Side-chain edits to a minibinder against a MaoC-like dehydratase domain protein

The starting design was a 94-residue minibinder set against the N-terminal region of a MaoC-like dehydratase domain-containing protein from Bacillaceae.

Target sequence: MKSDRVTVTLTEEMVVNYEKIFGKQKSLPPSFPMLFYQFIPLPWEYGGAPIHRKQLCFCQKKLVIGETYRCEVTLDRKVKRGKNSFYTQSLIGYDYMGEECFRCVSELAIRLP

Starting binder: SSKLTKKDLEKIMDFIANPDEFTPEEVVKSLKVDNPKIQKKVLRYLKEVKKLPHKKVKKKGKNYKIFFEENGDEEEYTPEQVLASLKWIYVQLN

Co-folded model of the target and the binder:
Amino acid sequence: MKSDRVTVTLTEEMVVNYEKIFGKQKSLPPSFPMLFYQFIPLPWEYGGAPIHRKQLCFCQKKLVIGETYRCEVTLDRKVKRGKNSFYTQSLIGYDYMGEECFRCVSELAIRLP
Amino acid sequence: SSKLTKKDLEKIMDFIANPDEFTPEEVVKSLKVDNPKIQKKVLRYLKEVKKLPHKKVKKKGKNYKIFFEENGDEEEYTPEQVLASLKWIYVQLN
Repeated sequence: MKSDRVTVTLTEEMVVNYEKIFGKQKSLPPSFPMLFYQFIPLPWEYGGAPIHRKQLCFCQKKLVIGETYRCEVTLDRKVKRGKNSFYTQSLIGYDYMGEECFRCVSELAIRLP
Repeated sequence: SSKLTKKDLEKIMDFIANPDEFTPEEVVKSLKVDNPKIQKKVLRYLKEVKKLPHKKVKKKGKNYKIFFEENGDEEEYTPEQVLASLKWIYVQLN
């Protein structure tokens, strides 16, 4: 299962707003695209508040201000263990050539009612 | 503030790591955000966090260790992983 692809342009305004909240940085960290979740509706629901267990952020290419990324979120795995559900999901961005530029892999835990 | 600050996000993460130290209501009262919609979202989120069975884990320098009681898993969060988690929380709650 995966989201629709959404075009997200990395703007100077995004960087300025990032720095107001998270502080000034010498370069954009690999976790910067995590903020792109705000533009990407997910077609699945968790049934509770997902607790963030693990995060891995990779940049195969340096993030470029002014670049436009084609972004999607994939549900890689869903596992139920007792009353807990575990989601592994990936936020992935591609350049205009279709090459993967970044990948943010999240592991979430939800307590089912 | 009209949006969650970094310090607000850190308090939310501290609650996730140690949900027995403060009540969800106490945490929300301590936030700098004054937007009632966001305050309600945070309150609801923290109440759901409290339902997960996990043990208090102490902060080790800039890292967090979280123990998940249901299967004995322990995760150590580096500063970079904490920052990524704060960004995810920011998006979910703003």

All structures and effects on binding described here were computed, and none was measured.

The binder's fourth helix lay along a largely nonpolar surface. Its Lys87 sat among target Tyr18, Phe22, Phe32, Met34 and Leu35 and hydrogen bonded to Ser31, while Trp88 rested against target Met34, Tyr37, Pro50, His52 and Leu108. Tyr90 met target Ile21, and Val91 met target Leu35, Tyr37 and Gln38. Elsewhere, binder Tyr45, Val49 and Leu52 gathered around target Ile51, and a binder loop brought Phe68, Asp73 and Tyr77 to target Arg53.

Glu74→Asp left predicted binding about the same. Neither acid made lasting contact with the target from this loop position, and the starting design remained the running best.

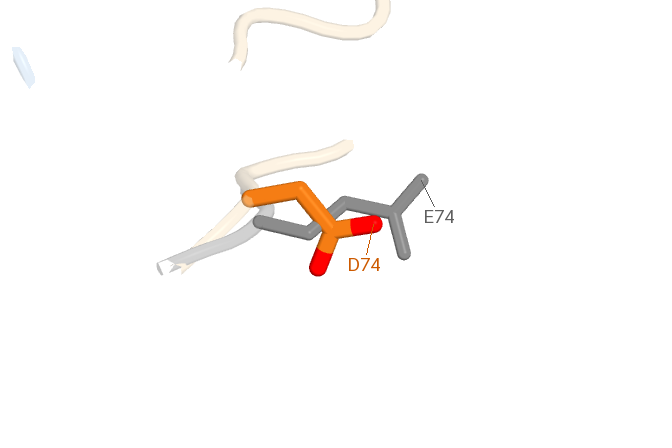
Glu74→Asp, with the old side chain gray and the new one orange; target residues, blue in the close-ups, are too distant to appear here. Here and below, any dashes link polar atoms that lie close in one sampled model; the discussion ignores those that don't recur across predictions.

Asp73→Gln + Tyr90→Phe ranked worse. The edits removed the charge that paired with target Arg53 and the hydroxyl of the ring lying against target Ile21. The variant could not be placed reliably on the target, and either loss may have mattered.

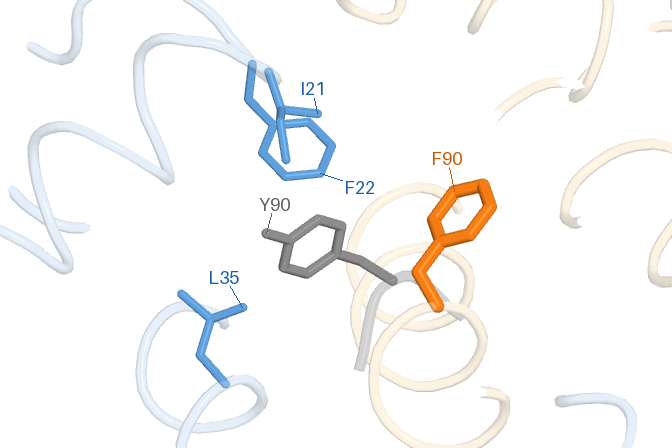
Tyr90→Phe with target Ile21, Phe22 and Leu35.

Phe68→Glu made no appreciable difference to the ranking. The ring had leaned on target Arg53, whereas the glutamate found no regular partner, suggesting that this packing was dispensable.

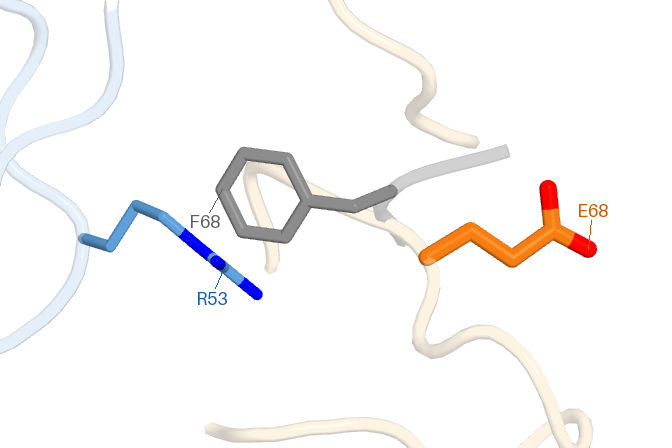
Phe68→Glu with target Arg53.

Lys6→Arg + Glu69→Ala + Gln92→Met was predicted to bind better and became the running best. In the first helix, Arg6 settled against target Ile21, which the lysine had only grazed. Ala69 and Met92 just reached target Arg53 and Pro50, respectively, and binder Glu70 gained salt bridges to target Arg77 and Arg81. No single edit could be credited.

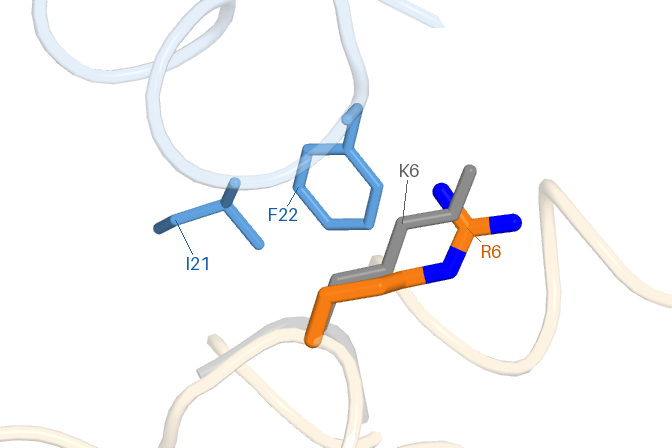
Lys6→Arg with target Ile21 and Phe22.

Phe67→Ile + Leu83→Ala ranked level with the running best and was not kept. Loop position 67 stayed out of the interface. In the fourth helix, alanine gave up the leucine's contact with target Phe22, perhaps offset by a new hydrogen bond from binder Arg6 to that residue's backbone.

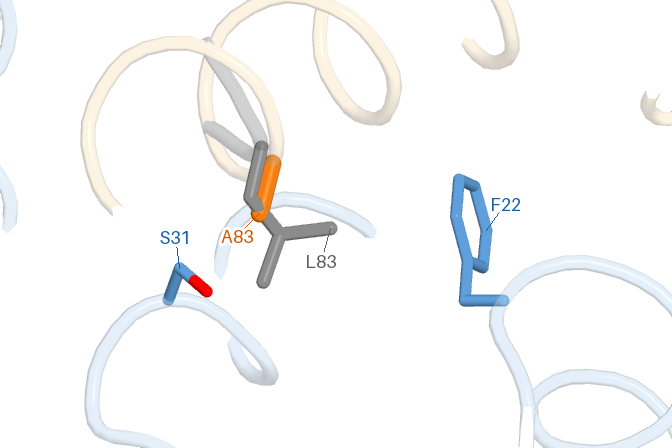
Leu83→Ala with target Phe22 and Ser31.

Phe67→Arg + Tyr90→Gln + Val91→Leu was predicted to bind far worse, and no dependable pose emerged. Tyr90 had covered target Ile21 and Leu35, and Val91 had fitted against target Leu35, Tyr37 and Gln38. A polar amide and a larger aliphatic group may have suited that surface poorly, although the arginine could also have contributed.

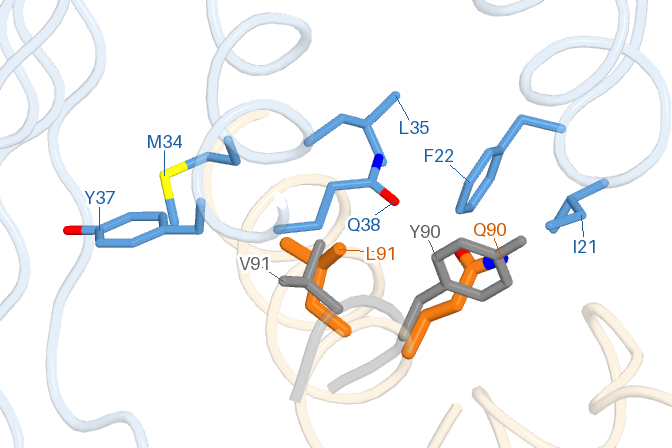
Tyr90→Gln + Val91→Leu with target Ile21, Leu35, Tyr37 and Gln38.

Ile16→Lys was neutral in the calculation. From the first helix, the lysine lay against target Ile51, which isoleucine had scarcely reached, and hydrogen bonded to the target His52 backbone. Other interactions disappeared, including the salt bridge from binder Glu70 to target Arg77, possibly cancelling the gain.

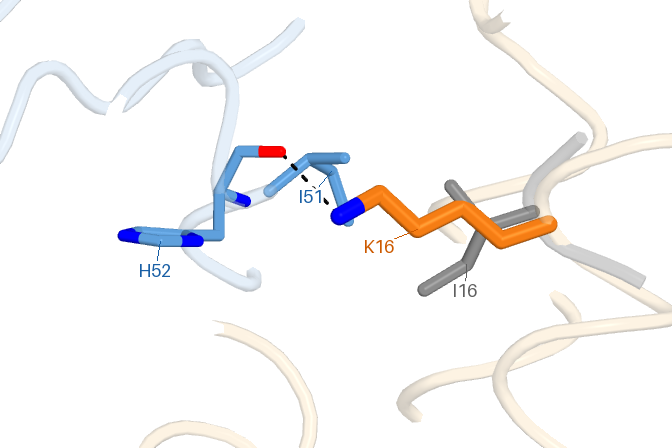
Ile16→Lys with target Ile51 and His52.

Pro53→Arg + Tyr77→Trp + Gln81→Ser ranked about the same. The new arginine had no stable partner. Trp77 spread across target His52, Arg53 and Lys54, more broadly than the tyrosine, and Ser81 hydrogen bonded to the target Gln55 backbone. This extra coverage of the strand brought no predicted benefit, and the running best stood.

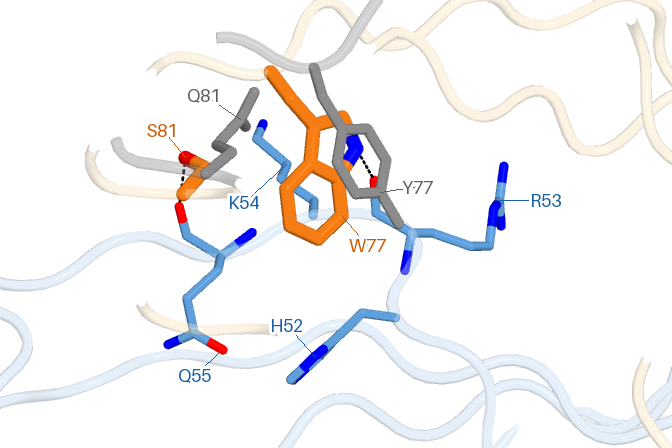
Tyr77→Trp + Gln81→Ser with target His52, Arg53, Lys54 and Gln55.

Phe68→Trp + Trp88→Ile was strongly disfavored by the calculation, leaving the binder's placement uncertain. Isoleucine probably could not fill the space Trp88 had occupied among target Met34, Pro50, His52 and Leu108. The bulkier ring at binder position 68 might also have crowded the neighboring target strands.

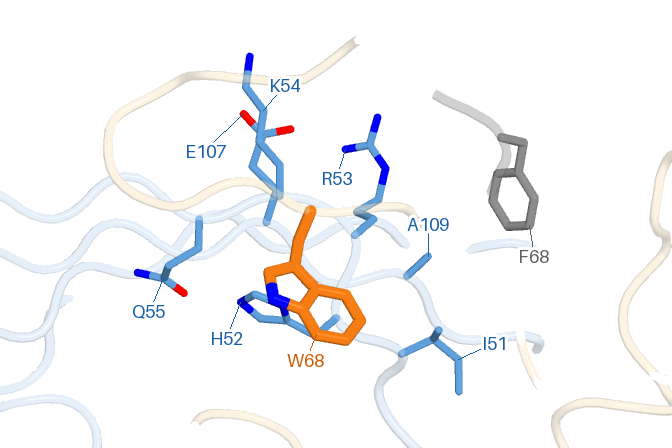
Phe68→Trp laid onto the earlier design's pose, with target Ile51, Arg53, Glu107 and Ala109.

Lys87→Ile was predicted to bind far better and was carried forward. The lysine had hydrogen bonded to target Tyr18 and Ser31, but held a charge in mostly hydrophobic surroundings. Isoleucine gave up those bonds and nestled against target Phe22, Ser31, Met34 and Leu35. The likely benefit was nonpolar packing without the cost of stripping water from a charged group.

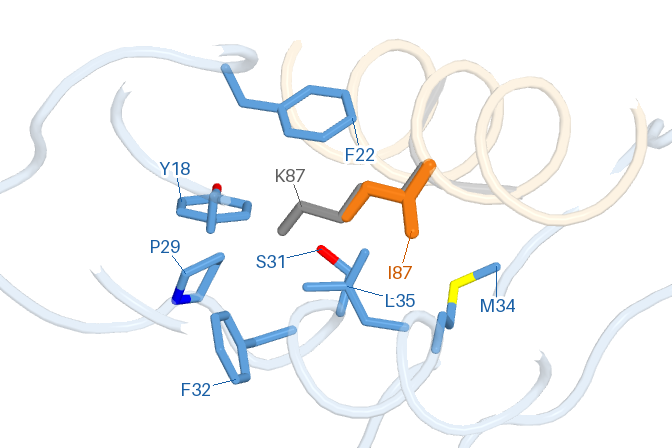
Lys87→Ile with target Tyr18, Phe22, Ser31, Met34 and Leu35.

Glu70→Asp + Leu86→Gly was predicted to impair binding. The shorter acid traded salt bridges with target Arg77 and Arg81 for pairing with target Arg53 and a hydrogen bond to Asn84. Glycine lost most of the leucine's contact with target Phe22, and may also have loosened the fourth helix.

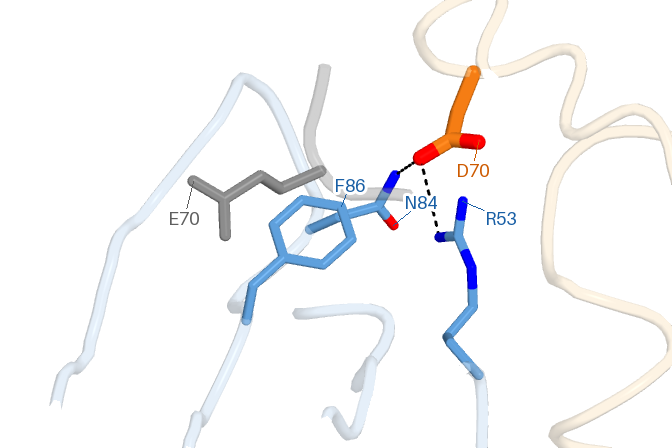
Glu70→Asp, with the old binder laid onto the new pose, beside target Arg53, Asn84 and Phe86.

With Phe68→Tyr + Glu70→Asp + Gln81→His, the ranking was essentially unchanged. Position 68 lost its backbone hydrogen bond to target Arg53, while His81 bonded to the target backbone at Arg53 instead of Gln55. Asp70 touched target Arg81 and Phe86 without salt bridges, suggesting that those bridges were not essential.

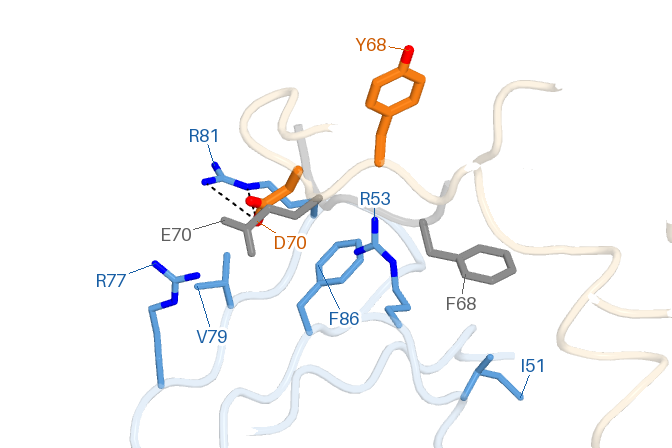
Phe68→Tyr + Glu70→Asp with target Arg53, Arg77, Arg81 and Phe86.

Leu52→Val + Glu70→Asp + Trp88→Phe was predicted to bind about as well as the running best and was not adopted. Val52 retained contact with target Ile51, and Asp70 exchanged the salt bridges for a hydrogen bond to target Asn84. Phe88 lost contact with target Tyr37 and the hydrogen bond to the Pro50 backbone, but still met target Met34, Pro50, His52 and Leu108. A smaller aromatic ring apparently sufficed in this combination.

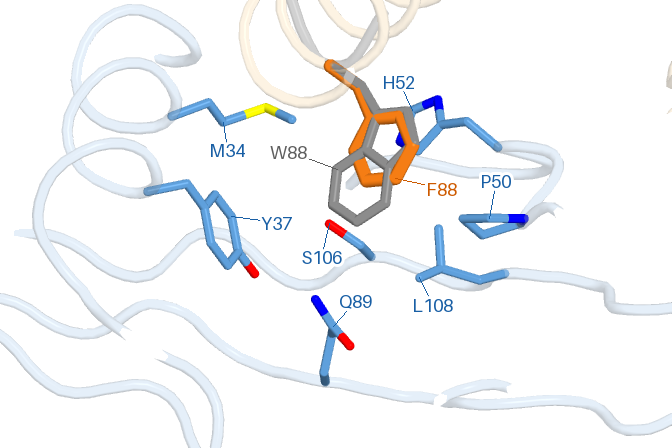
Trp88→Phe with target Met34, Tyr37, Pro50, His52 and Leu108.

Leu9→Val + Trp88→Phe ranked worse. Phe88 had the same partners as in the preceding variant, while valine in the first helix fell short of target Phe22, which Leu9 had touched. That pointed toward position 9, though the differing companion edits prevented a clean comparison.

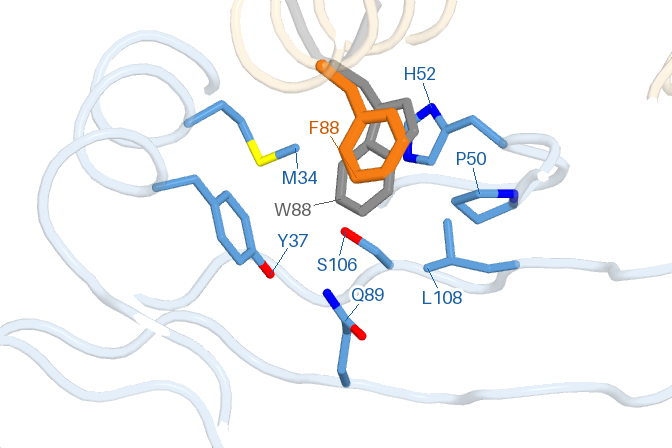
Trp88→Phe among target Met34, Pro50, His52 and Leu108.

Phe68→Ser + Glu70→Asp had little effect on predicted binding. Ser68 lost the backbone hydrogen bond to target Arg53, and Asp70 lay against target Arg81 and Phe86 without the glutamate's salt bridges. This stretch of binder loop again appeared tolerant.

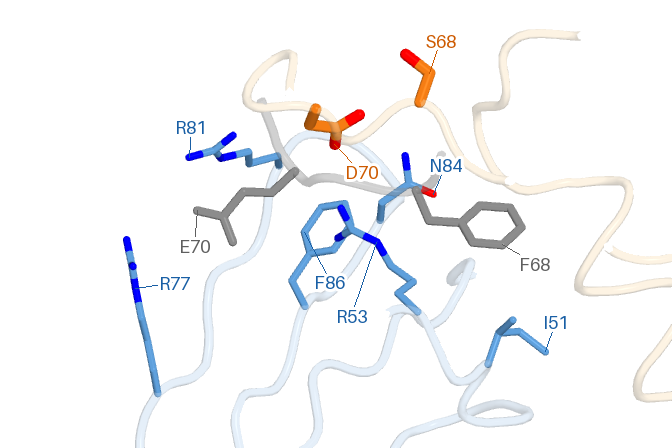
Phe68→Ser + Glu70→Asp with target Arg53, Arg77, Arg81 and Phe86.

Leu52→Phe was neither favored nor disfavored. The loop leucine had touched target Ile51 and Ala109, whereas the ring lay along target Ala109, Ile110 and Arg111. Binder Trp88 meanwhile lost its hold on target Pro50, so the edit seemed to redistribute contact without a net gain.

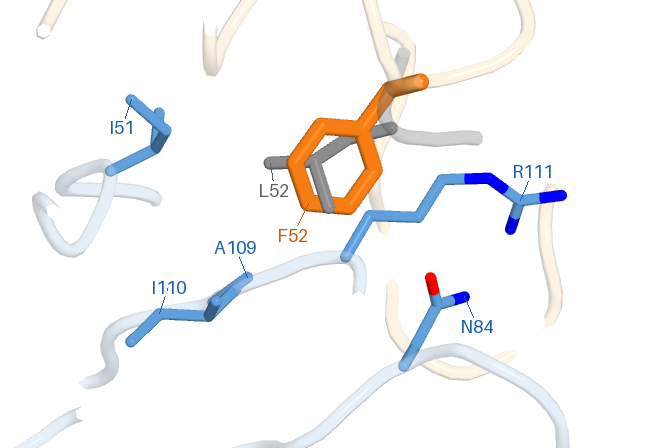
Leu52→Phe with target Ile51, Ala109, Ile110 and Arg111.

Ile87→Leu was predicted to bind worse. Leucine kept all the isoleucine's partners and added target Tyr18, so the local contacts did not explain the result. Its different branching may have shifted the helix, since binder Trp88 lost its hydrogen bond to target Pro50 and binder Tyr90 left target Phe22.

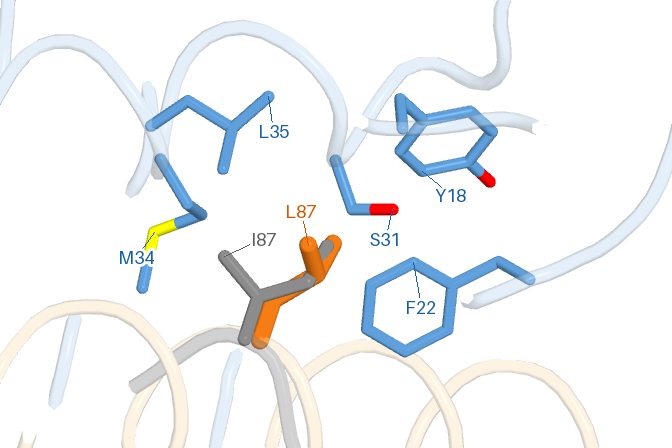
Ile87→Leu with target Tyr18, Phe22, Ser31, Met34 and Leu35.

Phe68→Leu + Ala84→Glu was disfavored by the calculation. Leu68 lost the backbone hydrogen bond to target Arg53, and Glu84 kept the alanine's contact with target Gln55 but not Met34. Because position 68 had accepted several other residues, a large charged group on the fourth helix's binding face was the likelier cause.

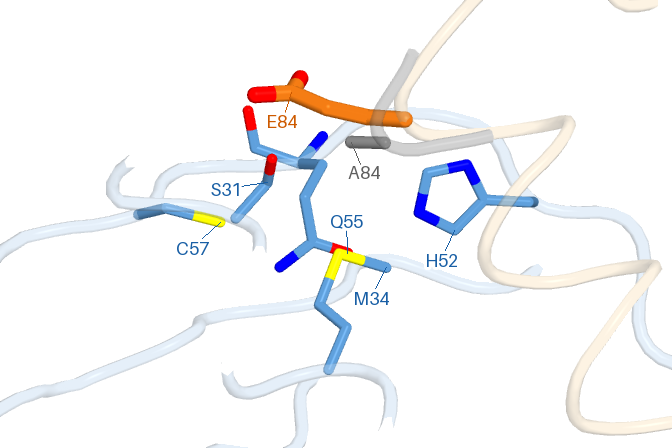
Ala84→Glu with target Ser31, Met34, His52 and Gln55.

Glu48→Asp + His54→Arg was predicted to improve binding and was kept. In the third helix, glutamate had rested on target Ala49 and Ile51. The shorter aspartate hydrogen bonded to the target Ala49 backbone and lay against target Arg111, a suitable neighbor for an acid. Binder position 54 made no lasting contact before or after, so Asp48 offered the more visible explanation, although it was not tested alone.

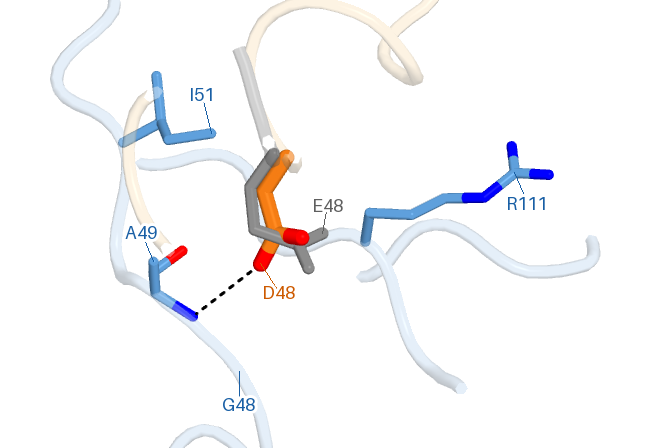
Glu48→Asp with target Gly48, Ala49, Ile51 and Arg111.

That variant was the best overall, carrying Lys6→Arg + Glu48→Asp + His54→Arg + Glu69→Ala + Lys87→Ile + Gln92→Met. It ranked far better than the starting design, and its interface was predicted with confidence.

Final binder: SSKLTRKDLEKIMDFIANPDEFTPEEVVKSLKVDNPKIQKKVLRYLKDVKKLPRKKVKKKGKNYKIFFAENGDEEEYTPEQVLASLIWIYVMLN

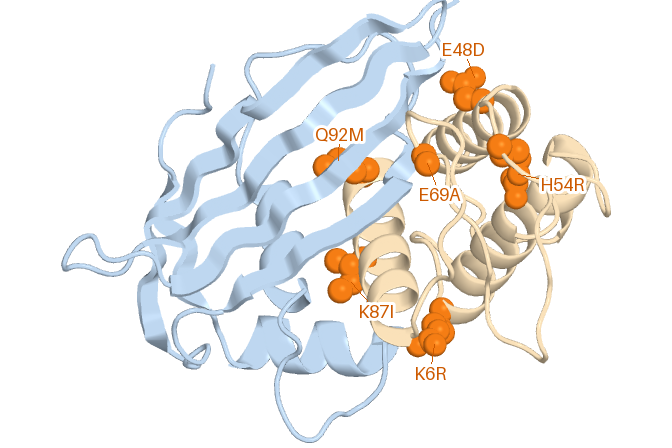
The final complex, with the target pale blue, the binder pale orange and side chains that differ from the start as orange spheres.

For this target, the predictions favored a binder helix presenting a closely fitted nonpolar face to target Phe22, Met34, Leu35 and Tyr37. The clearest preference was at binder position 87, where isoleucine ranked far above lysine and also above leucine. Evidence from combined edits was less direct, but supported an aromatic ring at 88, a small residue at 84, leucines at 9 and 86 against target Phe22, and retention of Tyr90 and Val91. Arg6 near target Ile21 and Asp48 near target Ala49 and Arg111 each belonged to a favored combination.

Binder positions 52, 68, 70, 77 and 81, along the target's strands, accepted some substitutions without predicted gain. The changes to avoid appeared to lie mainly on the fourth helix: charge at 84 or 87, glycine at 86, loss of the ring at 88, and disturbance of the packing at 90 and 91.